# An antibody Fv against the XisI protein

A loop glutamate, set between a threonine and an isoleucine, marked the centre of the site modelled on XisI, a protein from Oscillatoriales. All structures and outcomes described here were computed, and none was tested by experiment.

Target sequence: MERINYSQLIQKIITEHSVNDGKNNTEIQLIFDTKRHHYQVLNIGWKEQKRIYGVIIHVDLRDNKIWIQRDGTEIGIANQLITAGVPKKRYCLRISCPL

Starting Fv: VH: EVQLVESGGGLVQPGGSLRLSCAASGFTSGESYTHWVRQAPGKGLEWVARIDLENGDTNYADSVKGRFTISADTSKNTAYLQMNSLRAEDTAVYYCARIDPSDTAVRRLYWGQGTLVTVSS VL: DIQMTQSPSSLSASVGDRVTITCRASQDIKSFLAWYQQKPGKAPKLLIYSAKLLQSGVPSRFSGSGSGTDFTLTISSLQPEDFATYYCQQLGRTPKTFGQGTKVEIK

Structure prediction before any mutation:
Amino acid sequence: MERINYSQLIQKIITEHSVNDGKNNTEIQLIFDTKRHHYQVLNIGWKEQKRIYGVIIHVDLRDNKIWIQRDGTEIGIANQLITAGVPKKRYCLRISCPL
Amino acid sequence: EVQLVESGGGLVQPGGSLRLSCAASGFTSGESYTHWVRQAPGKGLEWVARIDLENGDTNYADSVKGRFTISADTSKNTAYLQMNSLRAEDTAVYYCARIDPSDTAVRRLYWGQGTLVTVSS
Amino acid sequence: DIQMTQSPSSLSASVGDRVTITCRASQDIKSFLAWYQQKPGKAPKLLIYSAKLLQSGVPSRFSGSGSGTDFTLTISSLQPEDFATYYCQQLGRTPKTFGQGTKVEIK
């Protein structure tokens, strides 16, 4: 149908998952490379005495496709793309479309 | 085929302990959460805990914090719920649930059959 | 914590009726909501998640709508196998709280 700006959509979708619940000494970092189209959400900090450092979400836009490299959400990034009208042929998971 | 099987339920006295297991088969490796959800007799569903299978991060309901510990052994494809200092109100069927990350369009949440925990004198 | 309130707690309906169940979140959960069906002695079955996405194998008479705080599950024409208890669950924040359930009974 209409052309969707995938970069803007990806940024919007993954930002919805950046809410910190305030219960831990951790920080959510949004890392957006809008020129090379790498989009990440990191969780960094400490949970009691355990170091927390990890990528929660990693999405790339390349080869005219949205590549879901990591999806640490219960809802599913792909489901949010479907709701926004992205055709199935325009995205893949690393399991179905490994790098 | 994807399957989850809970085990370890039984009758225990107040103050006692039990360890529940959730054996998974047919799941691909990687990013997922395993959840424990319980249901007291005649009552609704209550979320208990989750573990991020990739990084080991855990979260608990306030009603079980400090008493229950969720863990996973990825080499055995099994998650555990260690339940200590059990109380009568912990009596419930305990279900494990896990997301299959294999399909983006149909992200499937799989449930086990449940295991009954009864805490009674 | 986010409280999930379902309405009604129970209802009686006849085969063929249109049934509507609502779920209200105490805070904005975007579209991060799932609906489940549960029959006695069985594990819950996922019907809808992301508020409106129908799970594979679920009949098209089930639909979900809403965003933010107010959500609706609709069964357009109730069938005999639909008599069950229905739950909503928010998936936006831990704890991943459930609504209290809605029992749909045959009239």
């Amino acid at each position: 149908m209409e052309r969707i700006n995938y970069s803007q959509l990806i940024q919007k979708i993954i930002t919805e998952h950046s809410v910190n619940d305030g219960k831990n000494n951790t920080e959510i970092q949004l890392i957006f490379d809008t020129k090379r189209h790498h989009y990440q959400v990191l969780n960094i900090g400490w949970k009691e005495q355990k170091r927390i450092y990890g990528v929660i979400i990693h999405v790339d836009l390349r080869d005219n496709k949205i590549w879901i490299q990591r999806d640490g959400t219960e809802i599913g990034i792909a489901n949010q793309l479907i709701t926004a009208g992205v055709p199935k042929k325009r995205y893949c998971l690393r399991i179905s479309c490994p790098l | 085929e994807v399957q989850l099987v809970e085990s370890g339920g039984g009758l225990v006295q107040p103050g006692g302990s039990l360890r529940l297991s959730c054996a998974a088969s047919g799941f691909t490796s990687g990013e997922s959460y395993t959840h424990w959800v319980r249901q007291a007799p005649g009552k609704g569903l209550e979320w208990v805990a989750r573990i991020d299978l990739e990084n080991g991060d855990t979260n608990y309901a306030d009603s079980v914090k400090g008493r229950f510990t969720i863990s996973a052994d990825t080499s055995k494809n099994t998650a555990y719920l260690q339940m200590n200092s059990l109380r009568a109100e912990d009596t419930a069927v305990y279900y494990c649930a896990r997301i299959d990350p294999s399909d983006t369009a149909v992200r499937r949440l799989y449930w086990g059959q449940g295991t009954l925990v009864t805490v009674s004198s | 914590d986010i409280q999930m309130t379902q309405s009604p707690s129970s209802l009686s309906a006849s085969v063929g009726d249109r049934v509507t169940i609502t779920c209200r979140a105490s805070q904005d959960i975007k579209s991060f909501l799932a609906w489940y069906q549960q029959k006695p002695g069985k594990a819950p079955k996922l019907l809808i998640y992301s508020a409106k996405l129908l799970q594979s194998g679920v009949p098209s008479r089930f639909s979900g709508s809403g965003s933010g705080t107010d959500f609706t599950l609709t069964i357009s024409s109730l069938q005999p196998e639909d008599f069950a208890t229905y739950y909503c669950q928010q998936l936006g924040r831990t704890p991943k709280t459930f609504g209290q359930g809605t029992k749909v009974e045959i009239k």

Each chain is numbered sequentially. Antibody residues carry HC (heavy chain) or LC (light chain), and unprefixed residues belong to the target.

In the starting model, the central glutamate, Glu74, formed salt bridges with HC Arg50 and LC Lys96 and lay against HC Tyr33 and HC Ile99. Each variant was built on the best design so far, the incumbent, and compared with it.

## The rim of the site and the Glu74 loop

Predicted binding by the LC K30F variant surpassed that of the starting design. The lysine had rested against Glu16, whereas the phenylalanine reached both Glu16 and Val19. A ring offers broader nonpolar surface, which may have helped, although contacts also shifted around Glu74 and Arg70. This variant became the incumbent.

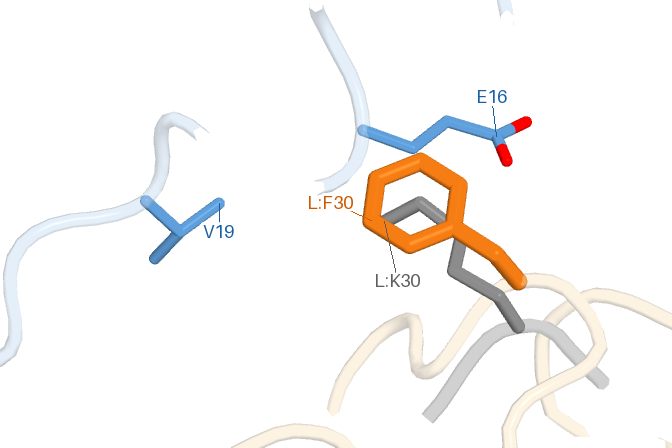
LC K30F beside Glu16 and Val19, with the old side chain in gray, the new one in orange and target residues in blue. The close-ups each come from a single predicted structure, whose polar contacts are dashed; the discussion ignores those that don't recur across predictions.

Following HC D57E, the target was expected to be bound about as well as by the incumbent. The aspartate's salt bridge with Lys47 disappeared, and the longer glutamate only grazed Ile52. That ion pair apparently contributed little, and the incumbent stood.

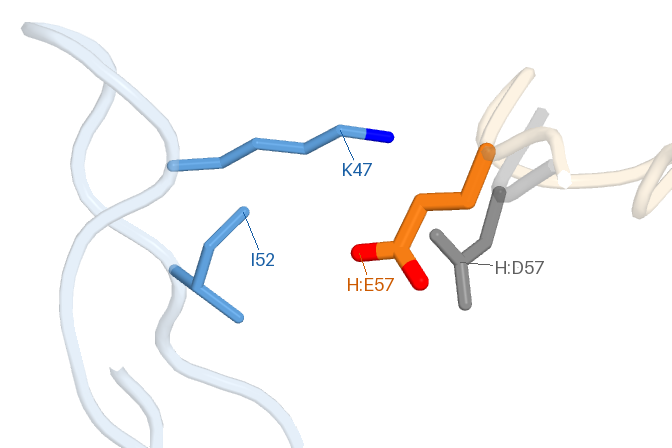
HC D57E with Lys47 and Ile52.

HC I99E with HC V106L was predicted to reduce affinity greatly. HC Ile99 had lain against Glu74 and HC Val106 against Ile82, but the variant could not be placed reliably on the target. A new carboxylate beside Glu74 would plausibly be repelled, though the larger leucine may also have interfered. Both mutations were dropped.

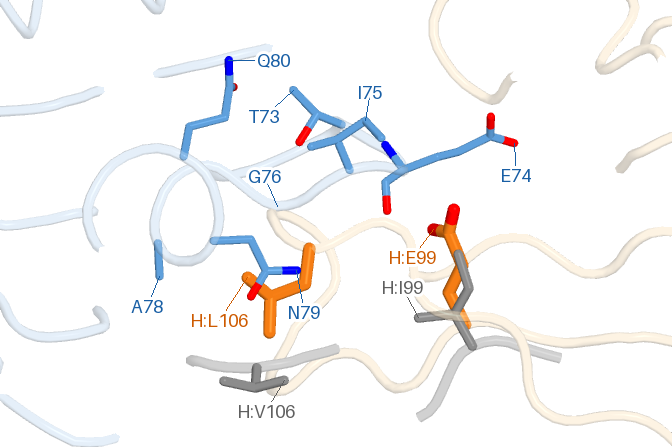
HC V106L and HC I99E overlaid on the earlier pose, near Glu74, Ile75, Ala78 and Asn79.

Computed binding by the HC N55Q, HC T104A variant resembled that of the incumbent. The glutamine reached further than asparagine, meeting Gly54 and Arg70 and hydrogen bonding to the Val55 backbone. The alanine settled against Leu93, where threonine had skimmed Lys88 and Tyr91. Elsewhere, HC Glu31 lost its salt bridge with Arg70 and HC Asp62 gained one with Lys23. Neither mutation was kept.

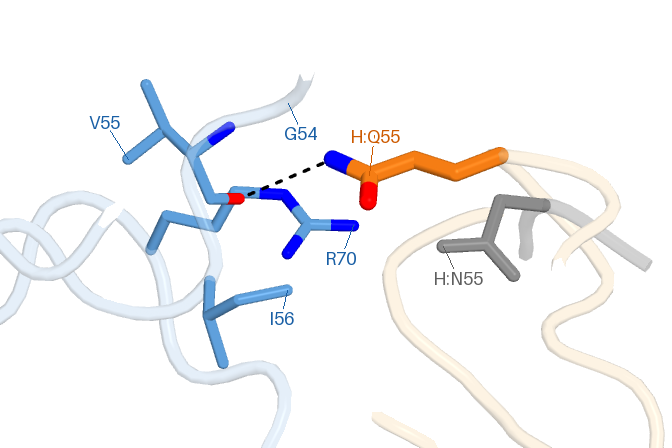
HC N55Q with Gly54, Val55 and Arg70.

Following HC Y33R and LC F32G, modelled binding was weaker than the incumbent's. The arginine replaced the tyrosine's hydrogen bond to Gly72 with bonds to the Asp71 and Thr73 backbone and paired with Glu74, but it also approached the like-charged Arg70. Glycine gave up nearly all the phenylalanine's packing against Glu16, His17, Ile75 and Gln80. Either cost could explain the result, and the variant was discarded.

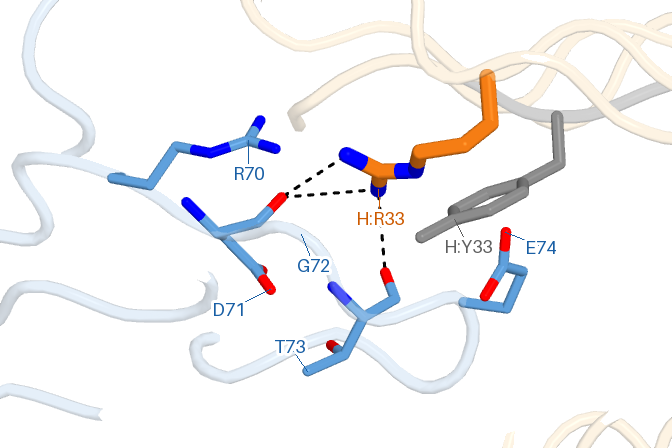
HC Y33R beside the stretch from Arg70 to Glu74.

LC F32M alone was predicted to preserve affinity. Methionine still covered Glu16, His17 and Ile75, losing only Gln80, so a flexible hydrophobic side chain could evidently stand in for the ring. The incumbent kept its phenylalanine.

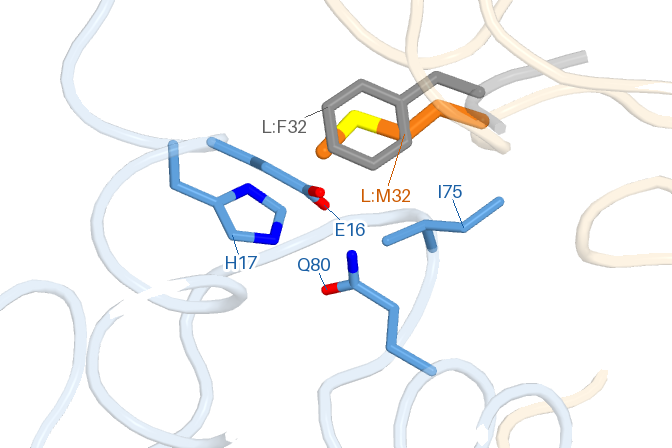
LC F32M with Glu16, His17, Ile75 and Gln80.

Predicted binding by the HC D57Y, LC F30E variant trailed far behind that of the incumbent. No dependable pose emerged. The mutations removed the partner of Lys47 and the ring beside Glu16 and Val19, but their separate effects could not be resolved, and neither was retained.

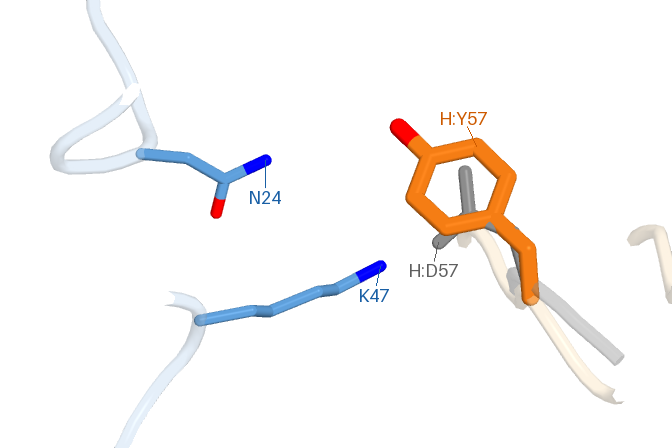
HC D57Y overlaid on the earlier pose, near Asn24 and Lys47.

## HC CDR3 and the LC face

Following HC P101E and HC A105G, the target was expected to be bound better than by the incumbent. Proline had made no stable contact, and the glutamate sat near the like-charged Asp71. Glycine traded alanine's packing against Tyr91 for faint contact with Ala78, Asn79 and Leu93. These changes hardly explain a gain. A more flexible loop may have settled better, since HC Thr104 gained a backbone hydrogen bond to Tyr91 and HC Arg107 reached Ile75. Both mutations were carried forward.

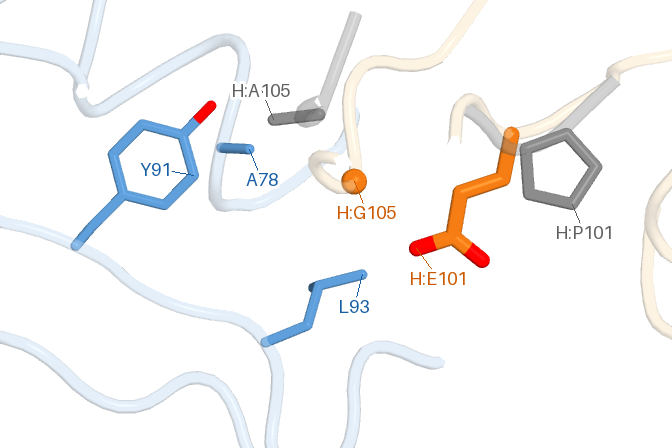
HC A105G and HC P101E, shown with Ala78, Tyr91 and Leu93.

HC R107K with LC F32L was predicted to leave affinity about unchanged. Lysine reproduced the arginine's salt bridge with Asp71 and its hydrogen bonds to the Asp71 and Thr73 backbone, though not its contact with Ile75. Leucine held His17 and Ile75 but let go of Glu16 and Gln80. Retaining charge at one position and hydrophobicity at the other seemed sufficient, and the incumbent remained.

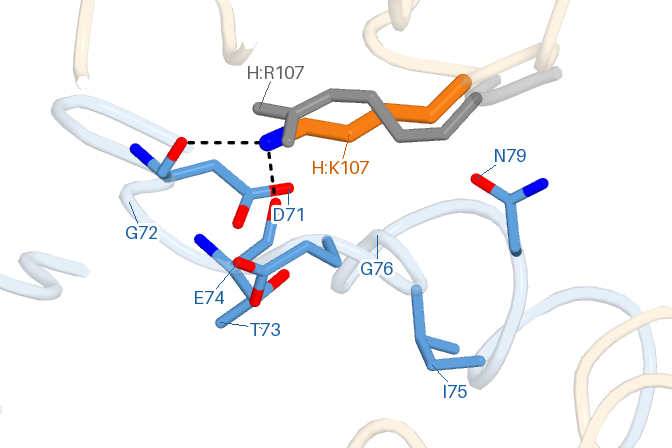
HC R107K with Asp71, Thr73, Ile75, Gly76 and Asn79.

Modelled binding by the LC F30D, LC S50I variant was comparable to the incumbent's. Aspartate lost Val19 and brought negative charge close to Glu16. Isoleucine, replacing a serine that scarcely reached the target, nestled against Ile75, Asn79 and Gln80. A loss and a gain may have cancelled, and the pair was set aside.

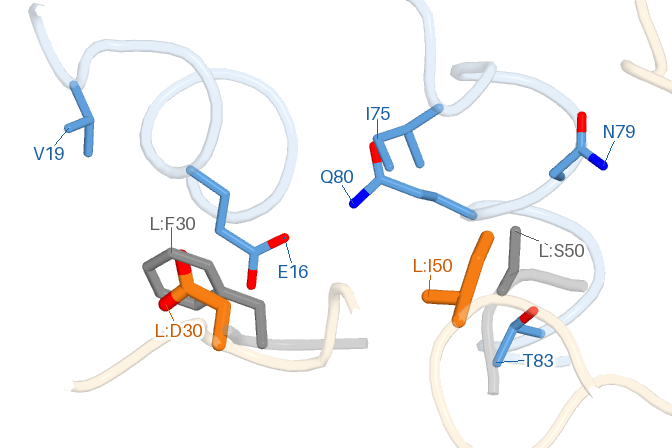
LC S50I and LC F30D with Glu16, Val19, Ile75, Asn79 and Gln80.

Following LC F30H and LC K52P, predicted binding matched that of the incumbent. Histidine kept Glu16 but not Val19, while proline sat more closely against Thr83 than lysine had. The Val19 contact was thus not essential, at least in this combination. Neither mutation was adopted.

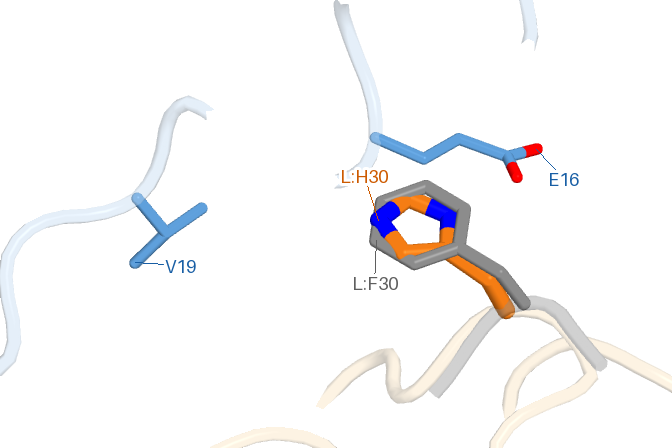
LC F30H with Glu16 and Val19.

## Surfaces around Gly72, Tyr91 and Asn79

HC Y33N with LC F32M was predicted to reduce affinity. Asparagine still touched Glu74 but lacked the tyrosine's hydrogen bond to the Gly72 backbone, and methionine now covered only His17 and Ile75. Because LC F32M had been neutral in an earlier background, loss of the HC ring was the likelier cause. The variant was dropped.

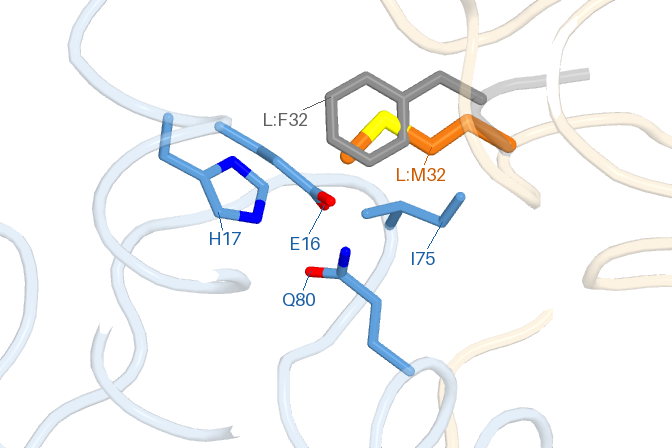
LC F32M shown against Glu16, His17, Ile75 and Gln80.

Computed binding by the HC H35N, HC D57I variant resembled that of the incumbent. Asparagine preserved the histidine's hydrogen bond to Glu74, and isoleucine exchanged the Lys47 salt bridge for packing against Ile52. That bridge again appeared dispensable, and the incumbent was unchanged.

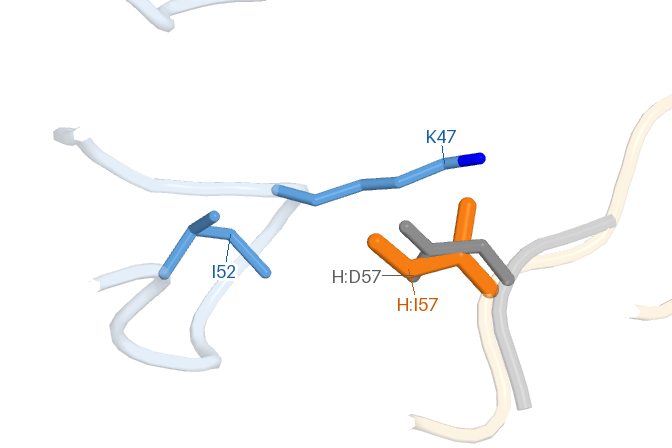
HC D57I with Lys47 and Ile52.

Following HC G105W and LC R93I, the target was expected to be bound less well than by the incumbent. Tryptophan spread across Lys88, Tyr91, Cys92 and Leu93, where glycine had made little contact, and isoleucine lay against Asp21, whereas arginine had met Val19. The added surface brought no net benefit, perhaps because the loop lost flexibility or a nonpolar group crowded the aspartate. Both mutations were discarded.

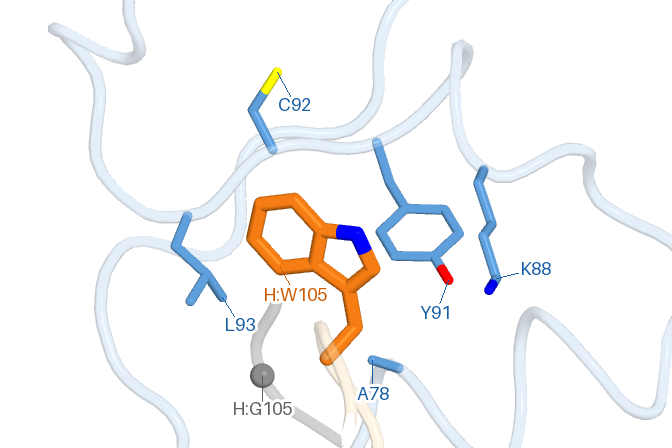
HC G105W with Lys88, Tyr91, Cys92 and Leu93.

HC Y33W with HC V106T was predicted to enhance affinity. Tryptophan gave up the hydrogen bond to Gly72 but lay along Gly72, Thr73 and Glu74. Threonine sat against Asn79, which valine had only brushed, and HC Glu31 regained its salt bridge with Arg70. A broad ring plausibly suited the exposed loop backbone, and a small polar residue the asparagine, though their shares were not separable. This variant became the incumbent.

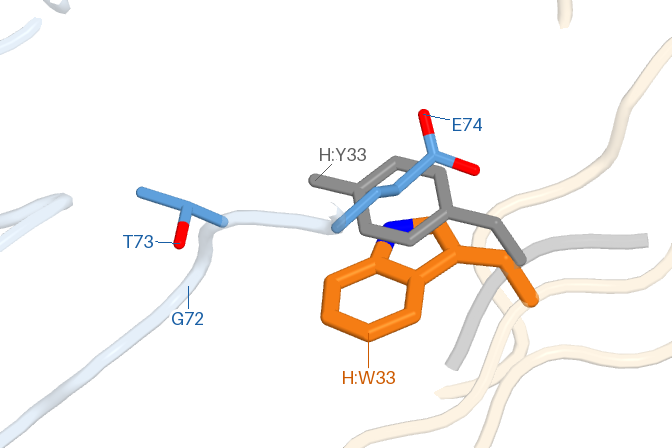
HC Y33W with Gly72, Thr73 and Glu74.

Predicted binding by the LC F32I, LC L53D variant fell far short of the incumbent's. The β-branched isoleucine retained Ile75 but lost Glu16 and His17, and aspartate largely surrendered the leucine's packing against Asn79. Thinning both contacts at once probably loosened the LC face, and neither mutation was kept.

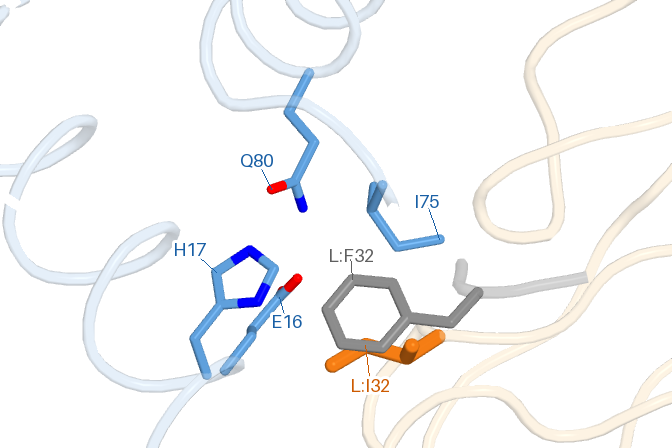
LC F32I with Glu16, His17, Ile75 and Gln80.

Following HC E31R and HC T104D, modelled binding stayed about level with the incumbent's. Arginine turned a salt bridge with Arg70 into a like-charge approach. Aspartate kept the backbone hydrogen bond to Tyr91 and added a salt bridge with Lys88. The electrostatic changes may have offset each other, and the incumbent stood.

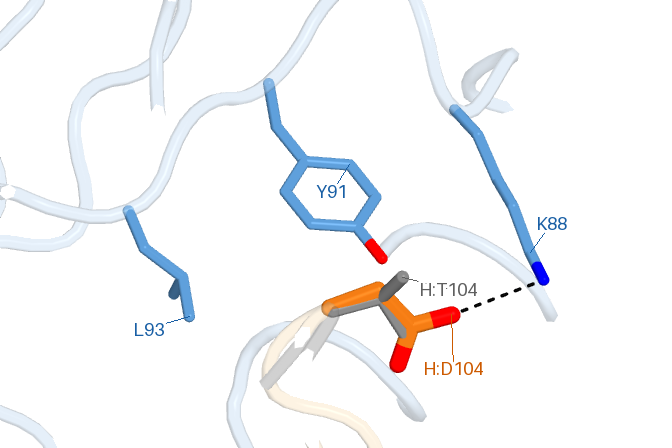
HC T104D with Lys88, Tyr91 and Leu93.

HC T106V with LC F30K, both returns to starting residues, was predicted to reduce affinity. Valine only skimmed Asn79 and its neighbours, and lysine touched Glu16 without reaching Val19. LC Arg93 also lost Val19. The result agreed with the earlier preference for phenylalanine over lysine but did not isolate the threonine's contribution. The reversions were not kept.

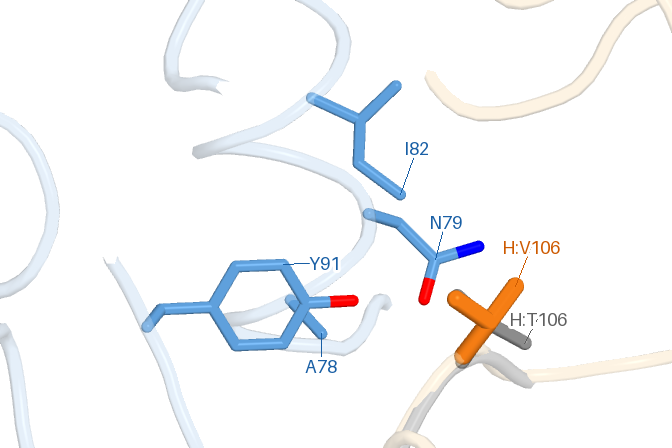
HC T106V with Ala78, Asn79, Ile82 and Tyr91.

## The interface as a whole

The best design carried HC Y33W, HC P101E, HC A105G, HC V106T and LC K30F. Its predicted binding was far better than that of the starting Fv, and its interface was modelled with confidence.

Final Fv: VH: EVQLVESGGGLVQPGGSLRLSCAASGFTSGESWTHWVRQAPGKGLEWVARIDLENGDTNYADSVKGRFTISADTSKNTAYLQMNSLRAEDTAVYYCARIDESDTGTRRLYWGQGTLVTVSS VL: DIQMTQSPSSLSASVGDRVTITCRASQDIFSFLAWYQQKPGKAPKLLIYSAKLLQSGVPSRFSGSGSGTDFTLTISSLQPEDFATYYCQQLGRTPKTFGQGTKVEIK

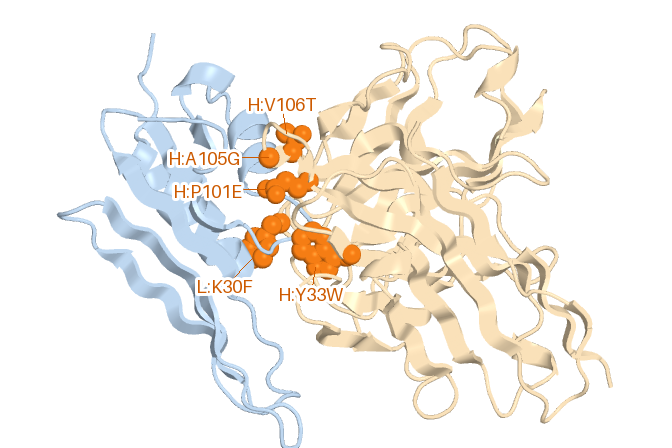
The final complex, with the target in pale blue, the binder in pale orange and side chains that differ from the start as orange spheres.

The predictions favored a binder that enclosed the loop from Asp71 to Gly76. Glu74 was met by positive charges at HC 50 and LC 96, a hydrogen-bonding residue at HC 35, isoleucine at HC 99 and a large aromatic ring at HC 33. Asp71 and the adjoining backbone took a long cation, arginine or lysine, at HC 107. Glycine at HC 105 and threonine at HC 106 were favored, each as part of a pair.

On the LC face, the models favored phenylalanine over lysine at LC 30, a hydrophobic residue at LC 32 long enough to span His17 and Ile75, and retention of leucine at LC 53 beside Asn79. Outlying salt bridges, particularly that with Lys47, seemed to matter less.

The changes to avoid, all inferred from paired mutations, were an acid at HC 99 or LC 53, arginine or asparagine at HC 33, glycine or isoleucine at LC 32, and bulk at HC 105. HC D57Y with LC F30E, and LC R93I alongside that bulky residue, were likewise disfavored by the predictions.